# Fitting an antibody to the helical face of an anti-sigma factor antagonist

How can a binder cover exposed hydrophobic side chains when charged groups, which are costly to take out of water, lie right beside them? That is the problem posed by this largely helical site on an anti-sigma factor antagonist from Micromonosporaceae.

Target sequence: MDRGFGVERVVDADRIVVKVRGEIDLMTAGALRDELCDAVKQSPEVVVDLQGVGFLDSTGVRALFDAYRAANELGHRFYVTGAKQWVAKVLDVTGVGKLLAPPA

The binder is an antibody Fv, numbered sequentially along each chain.

Starting sequences: VH: EVQLVQSGAEVKKPGSSVKVSCKASGGSFSDYVYSWVRQAPGQGLEWMGGIIAFTGTTNYAQKFQGRVTITADESTSTAYMELSSLRSEDTAVYYCARSGILGEGPAIWGQGTLVTVSS VL: NFMLTQPHSVSESPGKTVTISCTRSSGSIGERPVYWYQQRPGSAPTTVIYRNDERSSGVPDRFSGSIDSSSNSASLTISGLKTEDEADYYCQSTGDLVTDLVFGGGTKLTVL

Structure prediction before any mutation:
């Protein structure tokens, strides 16, 4: 049980919502990046729901940013929602949270 | 052991620009924050700005906004700081420093680059 | 938007203990980690304390760091002072972003 890490993709007519749970760290960030980059290729809008995520380190920030960059190269929208406590703090202090914010 | 090796000392005239390099030896260049800190003669450490290498995201001290540009080149493992419109008050030793992304301060400092601005 | 205030100088005899304070002007000292740097004349700074109280590799255990929430300050304590400890010492924290370094004004330690 890798700290309950899991990814669930929900296809909603106009977008893909990727619900993530558990910890995003060295052991899980690669799988997350691959899932997000695939979703970015499949849909013009990808939303990453981080409500279930209790931990995020620098490898996790890298994974989110890589998917964001991939989306931008395709002209697709990519953003995150639901970051709490430690995860919200990490996104805030790195400035990456502003890049990944929902559209206005 | 990781080192930050900076470019050599420079003598500049007022109104010109200087670009200082900071080469990281060893792997993983893009996983860090590279900061530029200067020290005028007899003075303390003054933060100028920094870059998160893999995002390219920069932030600058308000004092230097508009005159400083910080960049990172992953292919050469080198960070750069360019300061324009030089004045005599810009005479200082310019340091680069490397830190981890998650709220960590500089762990490794470059040797410093003396920039002298005089007529 | 905060400042870190250090005493300009401190002095003490070999073998004694000195404490260098670092007081934060607004917000909580515990909000971001505090780092301490040693700078000998003519040299680049070196990190002696990471993340409030963790010593760098090779730093003697007579160096210690601490946080005091009640005075909103960090401290560097050097026990068993040696003449080679004579240097400038800077505290540092971060602002809103990990790129945004805030340095204290520095403290000159003299060992008499």
């Amino acid at each position: 049980m890798d700290r309950g890490f899991g990814v669930e993709r929900v296809v909603d007519a106009d977008r893909i919502v990727v619900k993530v749970r558990g910890e995003i760290d060295l052991m899980t960030a690669g799988a997350l990046r691959d899932e997000l980059c695939d979703a970015v290729k499949q849909s013009p809008e990808v939303v990453v729901d981080l409500q279930g995520v209790g931990f995020l380190d620098s490898t996790g920030v890298r994974a989110l940013f890589d998917a964001y960059r991939a989306a931008n190269e395709l002209g697709h929208r990519f953003y995150v929602t639901g970051a709490k406590q430690w995860v919200a703090k990490v996104l805030d202090v790195t400035g990456v949270g502003k890049l990944l914010a929902p559209p206005a | 052991e990781v080192q930050l090796v900076q470019s050599g000392a420079e003598v500049k005239k007022p109104g010109s620009s200087v670009k200082v390099s900071c080469k990281a030896s060893g792997g993983s260049f893009s996983d860090y924050v590279y900061s530029w800190v200067r020290q005028a003669p007899g003075q303390g450490l003054e933060w100028m700005g920094g870059i998160i290498a893999f995002t390219g995201t920069t932030n600058y001290a308000q004092k230097f906004q508009g005159r400083v540009t910080i960049t990172a080149d992953e292919s050469t493992s080198t960070a750069y700081m360019e300061l324009s419109s030089l004045r005599s008050e810009d005479t200082a030793v310019y340091y680069c420093a490397r830190s981890g992304i998650l709220g960590e301060g500089p762990a490794i400092w470059g040797q410093g680059t003396l920039v002298t601005v005089s007529s | 938007n905060f400042m870190l205030t250090q005493p300009h100088s401190v002095s003490e005899s070999p073998g004694k203990t000195v404490t260098i304070s670092c007081t934060r002007s607004s917000g909580s000292i515990g909000e971001r980690p505090v780092y301490w740097y040693q700078q000998r004349p003519g040299s680049a700074p070196t990190t002696v304390i990471y993340r409030n109280d963790e010593r760098s590799s090779g730093v003697p255990d007579r160096f210690s760091g601490s946080i005091d929430s009640s005075s909103n300050s960090a401290s560097l304590t050097i026990s068993g002072l040696k003449t080679e400890d004579e240097a400038d010492y800077y505290c540092q924290s971060t602002g809103d972003l990990v790129t945004d370094l805030v340095f204290g004004g520095g403290t000159k330690l003299t060992v008499l």

All structures and binding outcomes here are computed predictions, untested by experiment. Each design is compared with the parent sequence, meaning the best one so far.

## The loops over the target's helices

Q: Heavy-chain I101 rests against target S58 and T94, and light-chain L97 against target V93. What follows from I to L at heavy-chain position 101 together with L to F at light-chain position 97?

A: Predicted affinity decreases, and the parent sequence stays. Neither new side chain can be placed reliably, so the contacts offer no explanation, and either replacement could be responsible.

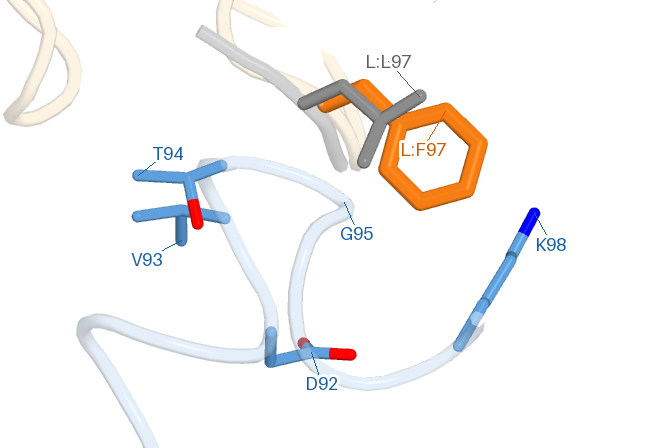
L to F at light-chain position 97, with the old side chain gray, the new one orange, and target residues including D92, V93 and T94 blue. Dashes in these pictures mark polar contacts in a single prediction; the text follows the consensus of the predictions, so the two can differ.

Q: Light-chain V98 lies against target V93, and their backbones share a hydrogen bond. How does V to L at position 98 fare?

A: This design is predicted to bind worse. Its geometry is uncertain, but valine's compact, beta-branched shape may help hold the backbone in position for that bond.

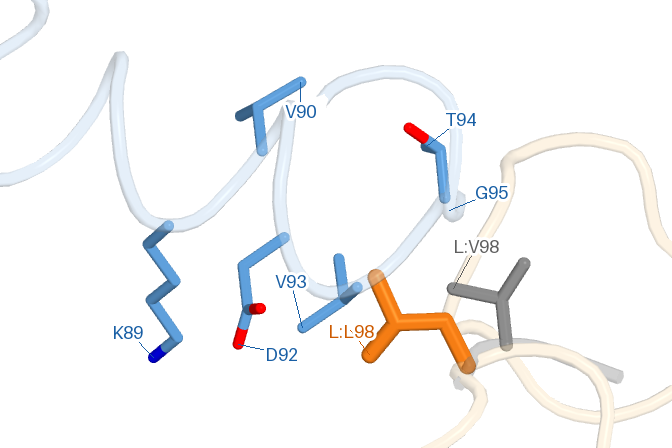
V to L at light-chain position 98, overlaid on the earlier pose near target V93 and T94.

Q: Light-chain L97 also covers target V93. What does L to V at position 97 do?

A: The replacement is predicted to weaken binding. Valine only grazes target D92 and V93, which suggests that leucine's extra reach is needed to cover this hydrophobic spot.

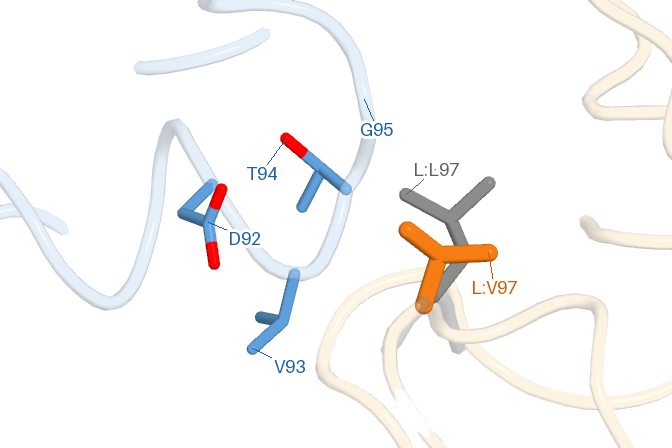
L to V at light-chain position 97, beside target D92 and V93.

Q: Heavy-chain F54 nestles against target V61, R62 and F65 and makes a backbone hydrogen bond to target R69. What happens with F to G at position 54?

A: Predicted affinity decreases sharply. No dependable pose emerges, but glycine has no side chain, so it presumably leaves this patch uncovered and may also loosen the loop.

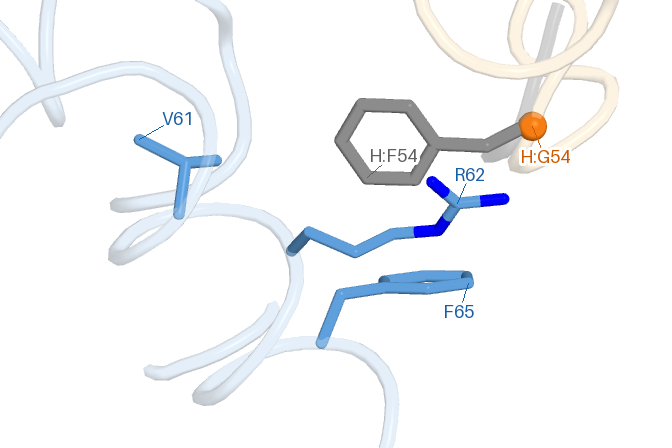
F to G at heavy-chain position 54, overlaid on the earlier pose near target V61, R62 and F65.

Q: Light-chain R32 sits near target K89, another positive charge, while light-chain V98 holds target V93. What comes of R to Q at position 32 with V to Y at position 98?

A: The predicted effect is strongly negative, and the new contacts are unresolved. Glutamine should ease the repulsion, so the bulky tyrosine is a plausible cause, though this design cannot separate the two.

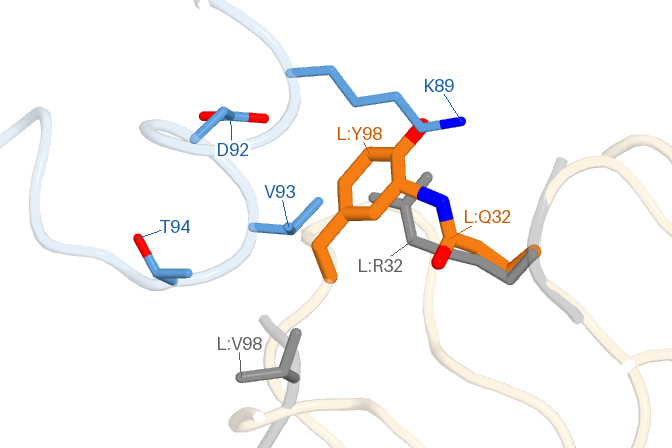
R to Q at light-chain position 32 and V to Y at position 98, overlaid on the earlier pose near target K89 and V93.

## The edge of CDR-L3 and the face of CDR-H2

Q: Light-chain D96 makes only glancing contact with target V93. What is the effect of D to K at position 96?

A: Predicted affinity increases greatly, and this design becomes the parent sequence. Lysine still only brushes V93, and heavy-chain I101 loses its packing against target T94, so contacts do not explain the gain. One possibility is relief of repulsion between the old aspartate and target D92.

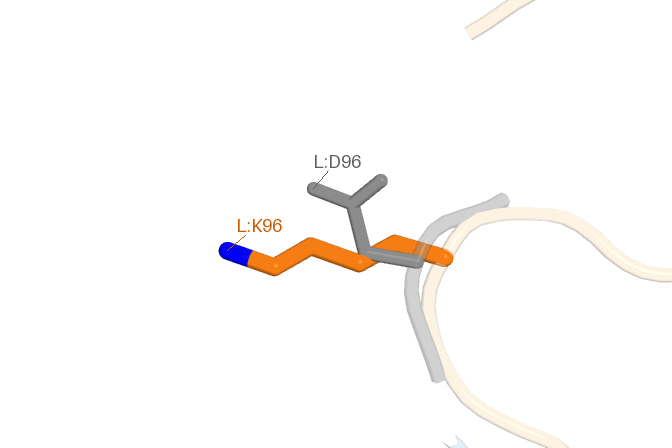
D to K at light-chain position 96, with no target residue close enough to draw.

Q: Heavy-chain F54 covers target V61, R62 and F65, and light-chain L97 meets target V93. How does F to Y at position 54 combine with L to T at position 97?

A: The pair substantially underperforms in silico, with no trustworthy pose. Each replacement brings a hydroxyl to a largely nonpolar contact. Burying one without a hydrogen-bond partner is costly, so either could contribute.

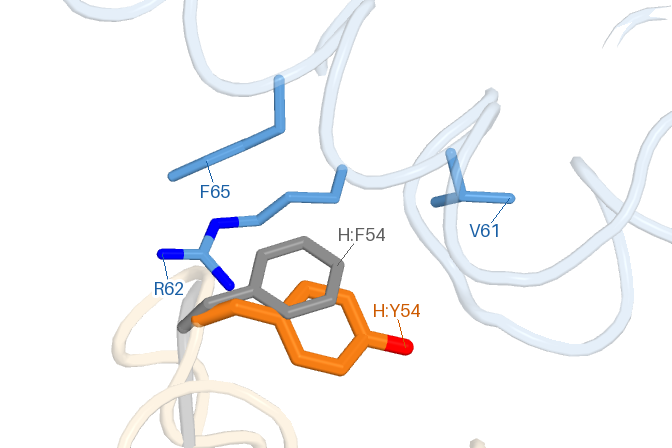
F to Y at heavy-chain position 54, overlaid on the earlier pose near target V61, R62 and F65.

Q: Heavy-chain I52 presses on target T94. What does I to H at position 52 bring?

A: It is predicted to weaken binding considerably. Histidine hardly reaches T94, and a new hydrogen bond from heavy-chain S30 to target R62 does not compensate. A flat, polar ring probably fits against threonine's methyl group less well than isoleucine does.

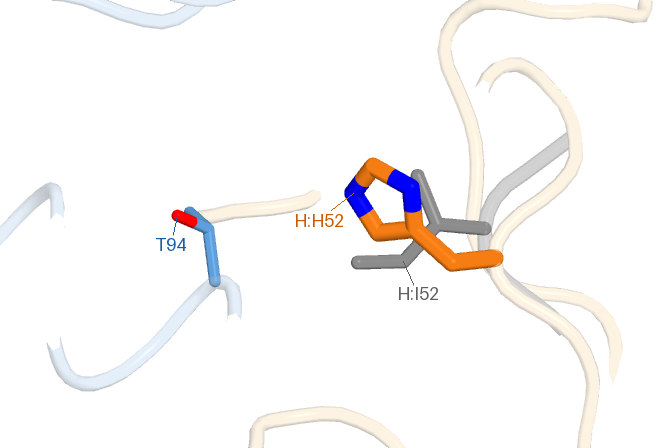
I to H at heavy-chain position 52, beside target T94.

## Around target K89, R62 and V90

Q: In the current parent sequence, light-chain R32 leans on target V93. What happens with R to N at position 32?

A: Predicted affinity is essentially unchanged, so arginine stays. Asparagine gives up the V93 contact and just skims target K89, suggesting that arginine's packing brings little net benefit.

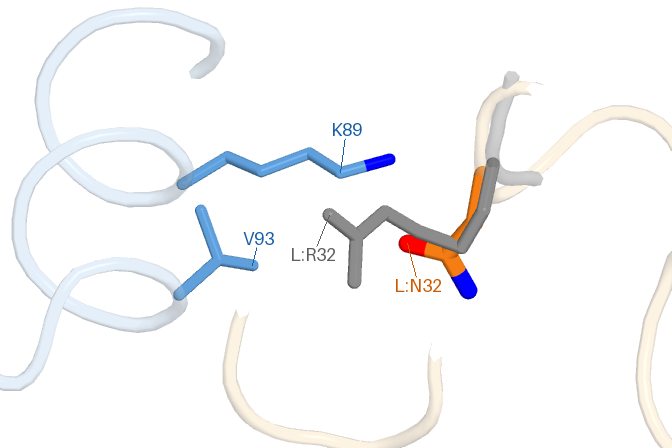
R to N at light-chain position 32, near target K89 and V93.

Q: Heavy-chain S30 grazes target R62, and light-chain V98 packs and hydrogen-bonds with target V93. What about S to F at position 30 with V to Y at position 98?

A: The design is predicted to bind much worse. Yet F30 lies against R62, Y98 keeps both interactions with V93, heavy-chain T55 gains target L99, and heavy-chain I101 gains target V61 and T94. These contacts do not explain the loss. Tyrosine at 98 again accompanies a large drop, which makes it suspect, but it is not tested alone.

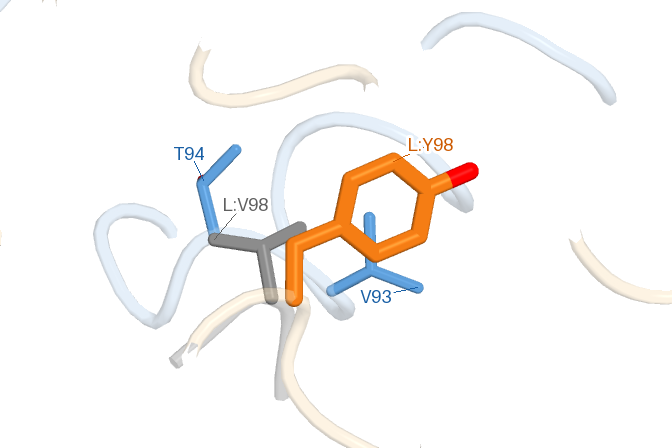
V to Y at light-chain position 98, beside target V93 and T94.

Q: Heavy-chain F54 touches the positively charged target R62 as well as V61 and F65. How does F to E at position 54 turn out?

A: The predicted effect is large and negative, and glutamate cannot be placed with confidence. Any attraction to R62 is probably outweighed by losing the ring and bringing a charge near hydrophobic residues and target D66.

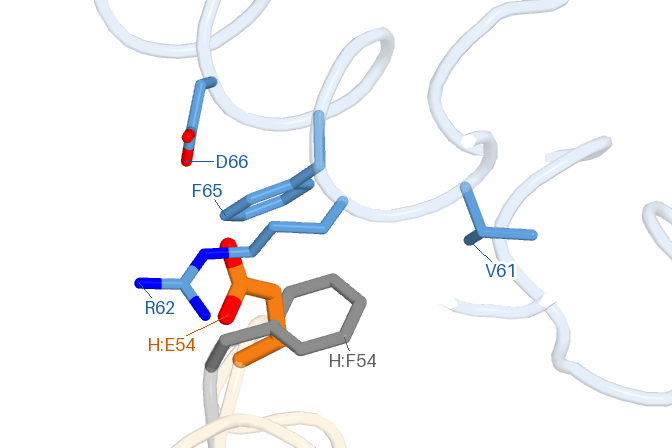
F to E at heavy-chain position 54, overlaid on the earlier pose near target V61, R62, F65 and D66.

Q: Light-chain E31 lightly touches target K89, while light-chain V98 engages target V93. What results from E to D at position 31 with V to M at position 98?

A: This combination underperforms in silico. D31 makes a backbone hydrogen bond to K89, M98 preserves the bond and packing with V93, and heavy-chain I101 regains target T94. The contacts leave the cause open, although a preference for compact valine would fit every variant at 98.

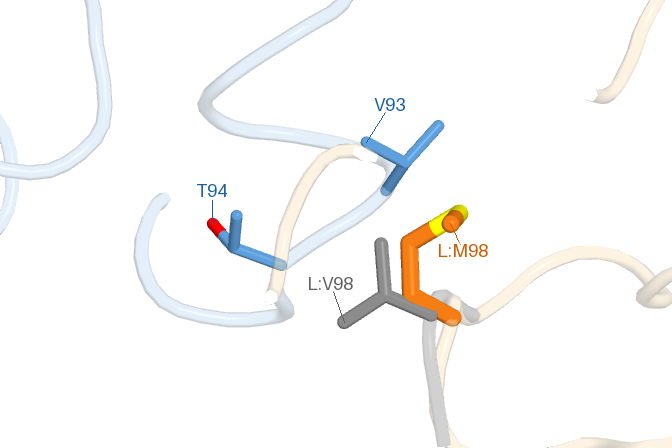
V to M at light-chain position 98, beside target V93 and T94.

Q: Heavy-chain L102 sits against target D57 and V90. What does L to F at position 102 do?

A: Predicted affinity decreases steeply. The ring keeps those neighbours and adds target S58 and T94, so lost contact is not the reason. It may crowd the site or screen polar groups from water.

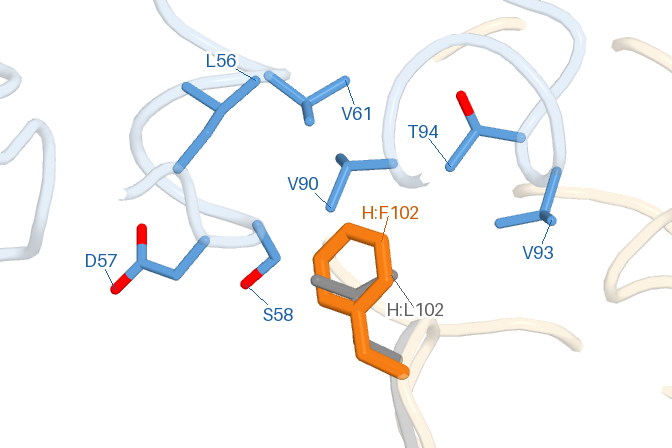
L to F at heavy-chain position 102, among target D57, S58, V90 and T94.

## The rim of the interface

Q: Heavy-chain T55 rests on target F65. How does T to A at position 55 fare?

A: The replacement is predicted to strengthen binding and joins the parent sequence. Alanine keeps the F65 contact, perhaps while avoiding the cost of holding a hydroxyl beside a nonpolar ring.

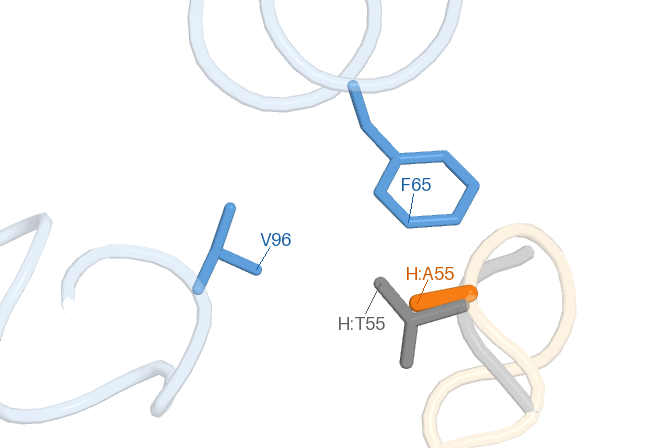
T to A at heavy-chain position 55, near target F65 and V96.

Q: Light-chain K96 scarcely meets target V93. What follows from K to S at position 96?

A: The predicted effect is neutral, and lysine is retained. Serine only brushes target D92 and V93. Since an uncharged residue does about as well, the earlier gain probably comes from removing aspartate, with little owed to lysine's positive charge.

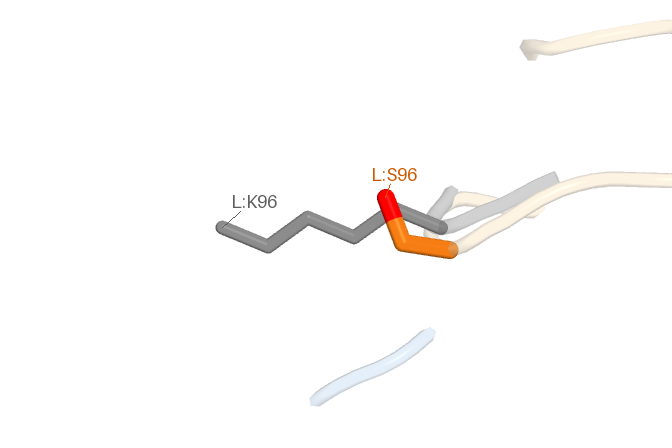
K to S at light-chain position 96, with no target residue near enough to show.

Q: Heavy-chain A55 contacts target F65. What happens with A to M at position 55?

A: The design performs about the same in silico, so alanine stays. Methionine reaches target V96 as well as F65, but heavy-chain F54 loses its backbone hydrogen bond to target R69. The gain and loss may cancel.

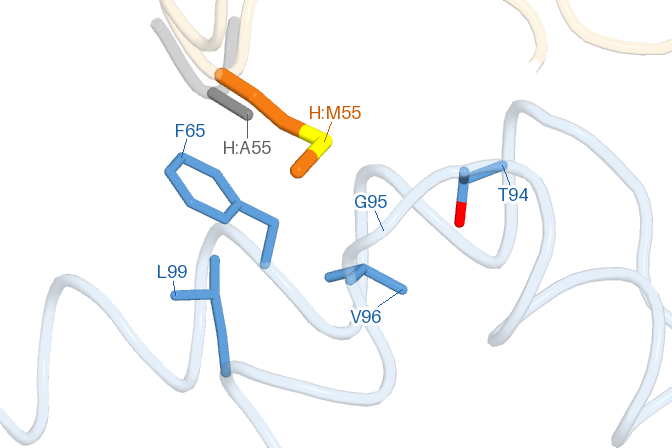
A to M at heavy-chain position 55, near target F65, V96 and L99.

Q: Heavy-chain T57 just reaches target L99, and heavy-chain T58 has no consistent target contact. What is the effect of T to I at position 57 with T to K at position 58?

A: The pair outperforms the parent sequence in silico, and both replacements are kept. I57 settles against target G95, V96 and L99, while K58 still has no steady partner. Added hydrophobic burial by isoleucine is a likely reason, but a contribution from lysine cannot be excluded.

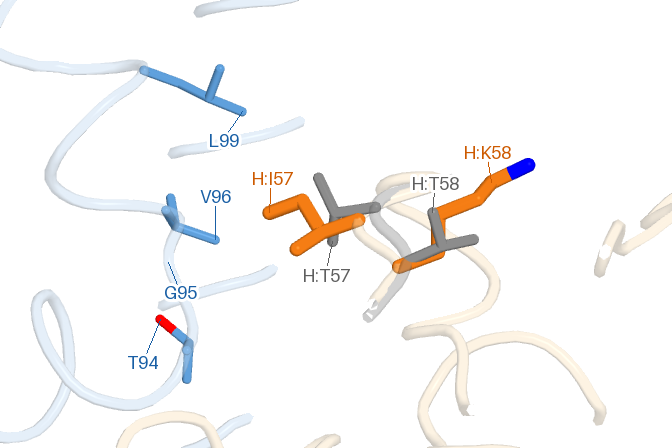
T to I at heavy-chain position 57 and T to K at position 58, with target G95, V96 and L99.

## The interface as a whole

That last design is the best overall and is predicted to bind far better than the start. It carries D to K at light-chain position 96 and, in the heavy chain, T to A at position 55, T to I at position 57 and T to K at position 58.

Final sequences: VH: EVQLVQSGAEVKKPGSSVKVSCKASGGSFSDYVYSWVRQAPGQGLEWMGGIIAFAGIKNYAQKFQGRVTITADESTSTAYMELSSLRSEDTAVYYCARSGILGEGPAIWGQGTLVTVSS VL: NFMLTQPHSVSESPGKTVTISCTRSSGSIGERPVYWYQQRPGSAPTTVIYRNDERSSGVPDRFSGSIDSSSNSASLTISGLKTEDEADYYCQSTGKLVTDLVFGGGTKLTVL

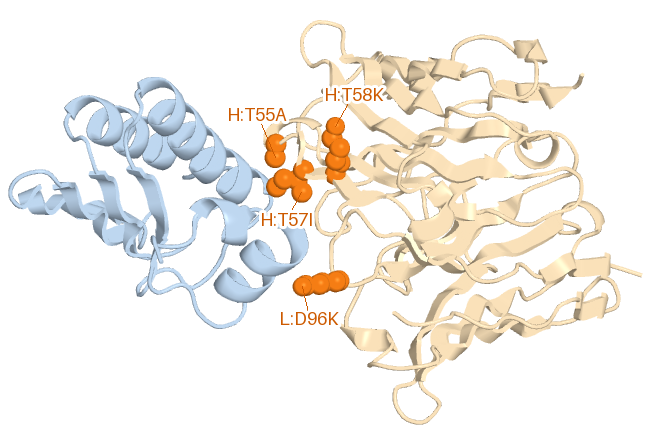
The final complex, with the target pale blue, the binder pale orange and side chains that differ from the start as orange spheres.

The predictions favor a closely fitted hydrophobic core. On the heavy chain, that means phenylalanine at 54 over target V61, R62 and F65, isoleucine at 52 against target T94, and leucine at 102 against target D57 and V90. On the light chain, they favor leucine's reach at 97 and compact valine at 98, both on target V93, with a backbone hydrogen bond from 98.

Polar contacts complete the confidently modelled interface, although none is tested alone. Heavy-chain D31 forms a salt bridge with target R62, heavy-chain E104 hydrogen-bonds to target S58, and light-chain E31 makes a backbone hydrogen bond to target K89.

At the rim, the predictions favor lysine or serine over aspartate at light-chain 96, nonpolar alanine or methionine at heavy-chain 55, and isoleucine at heavy-chain 57 paired with lysine at 58. They disfavor shrinking the core side chains, making them polar or enlarging them, even when a larger residue touches more of the target.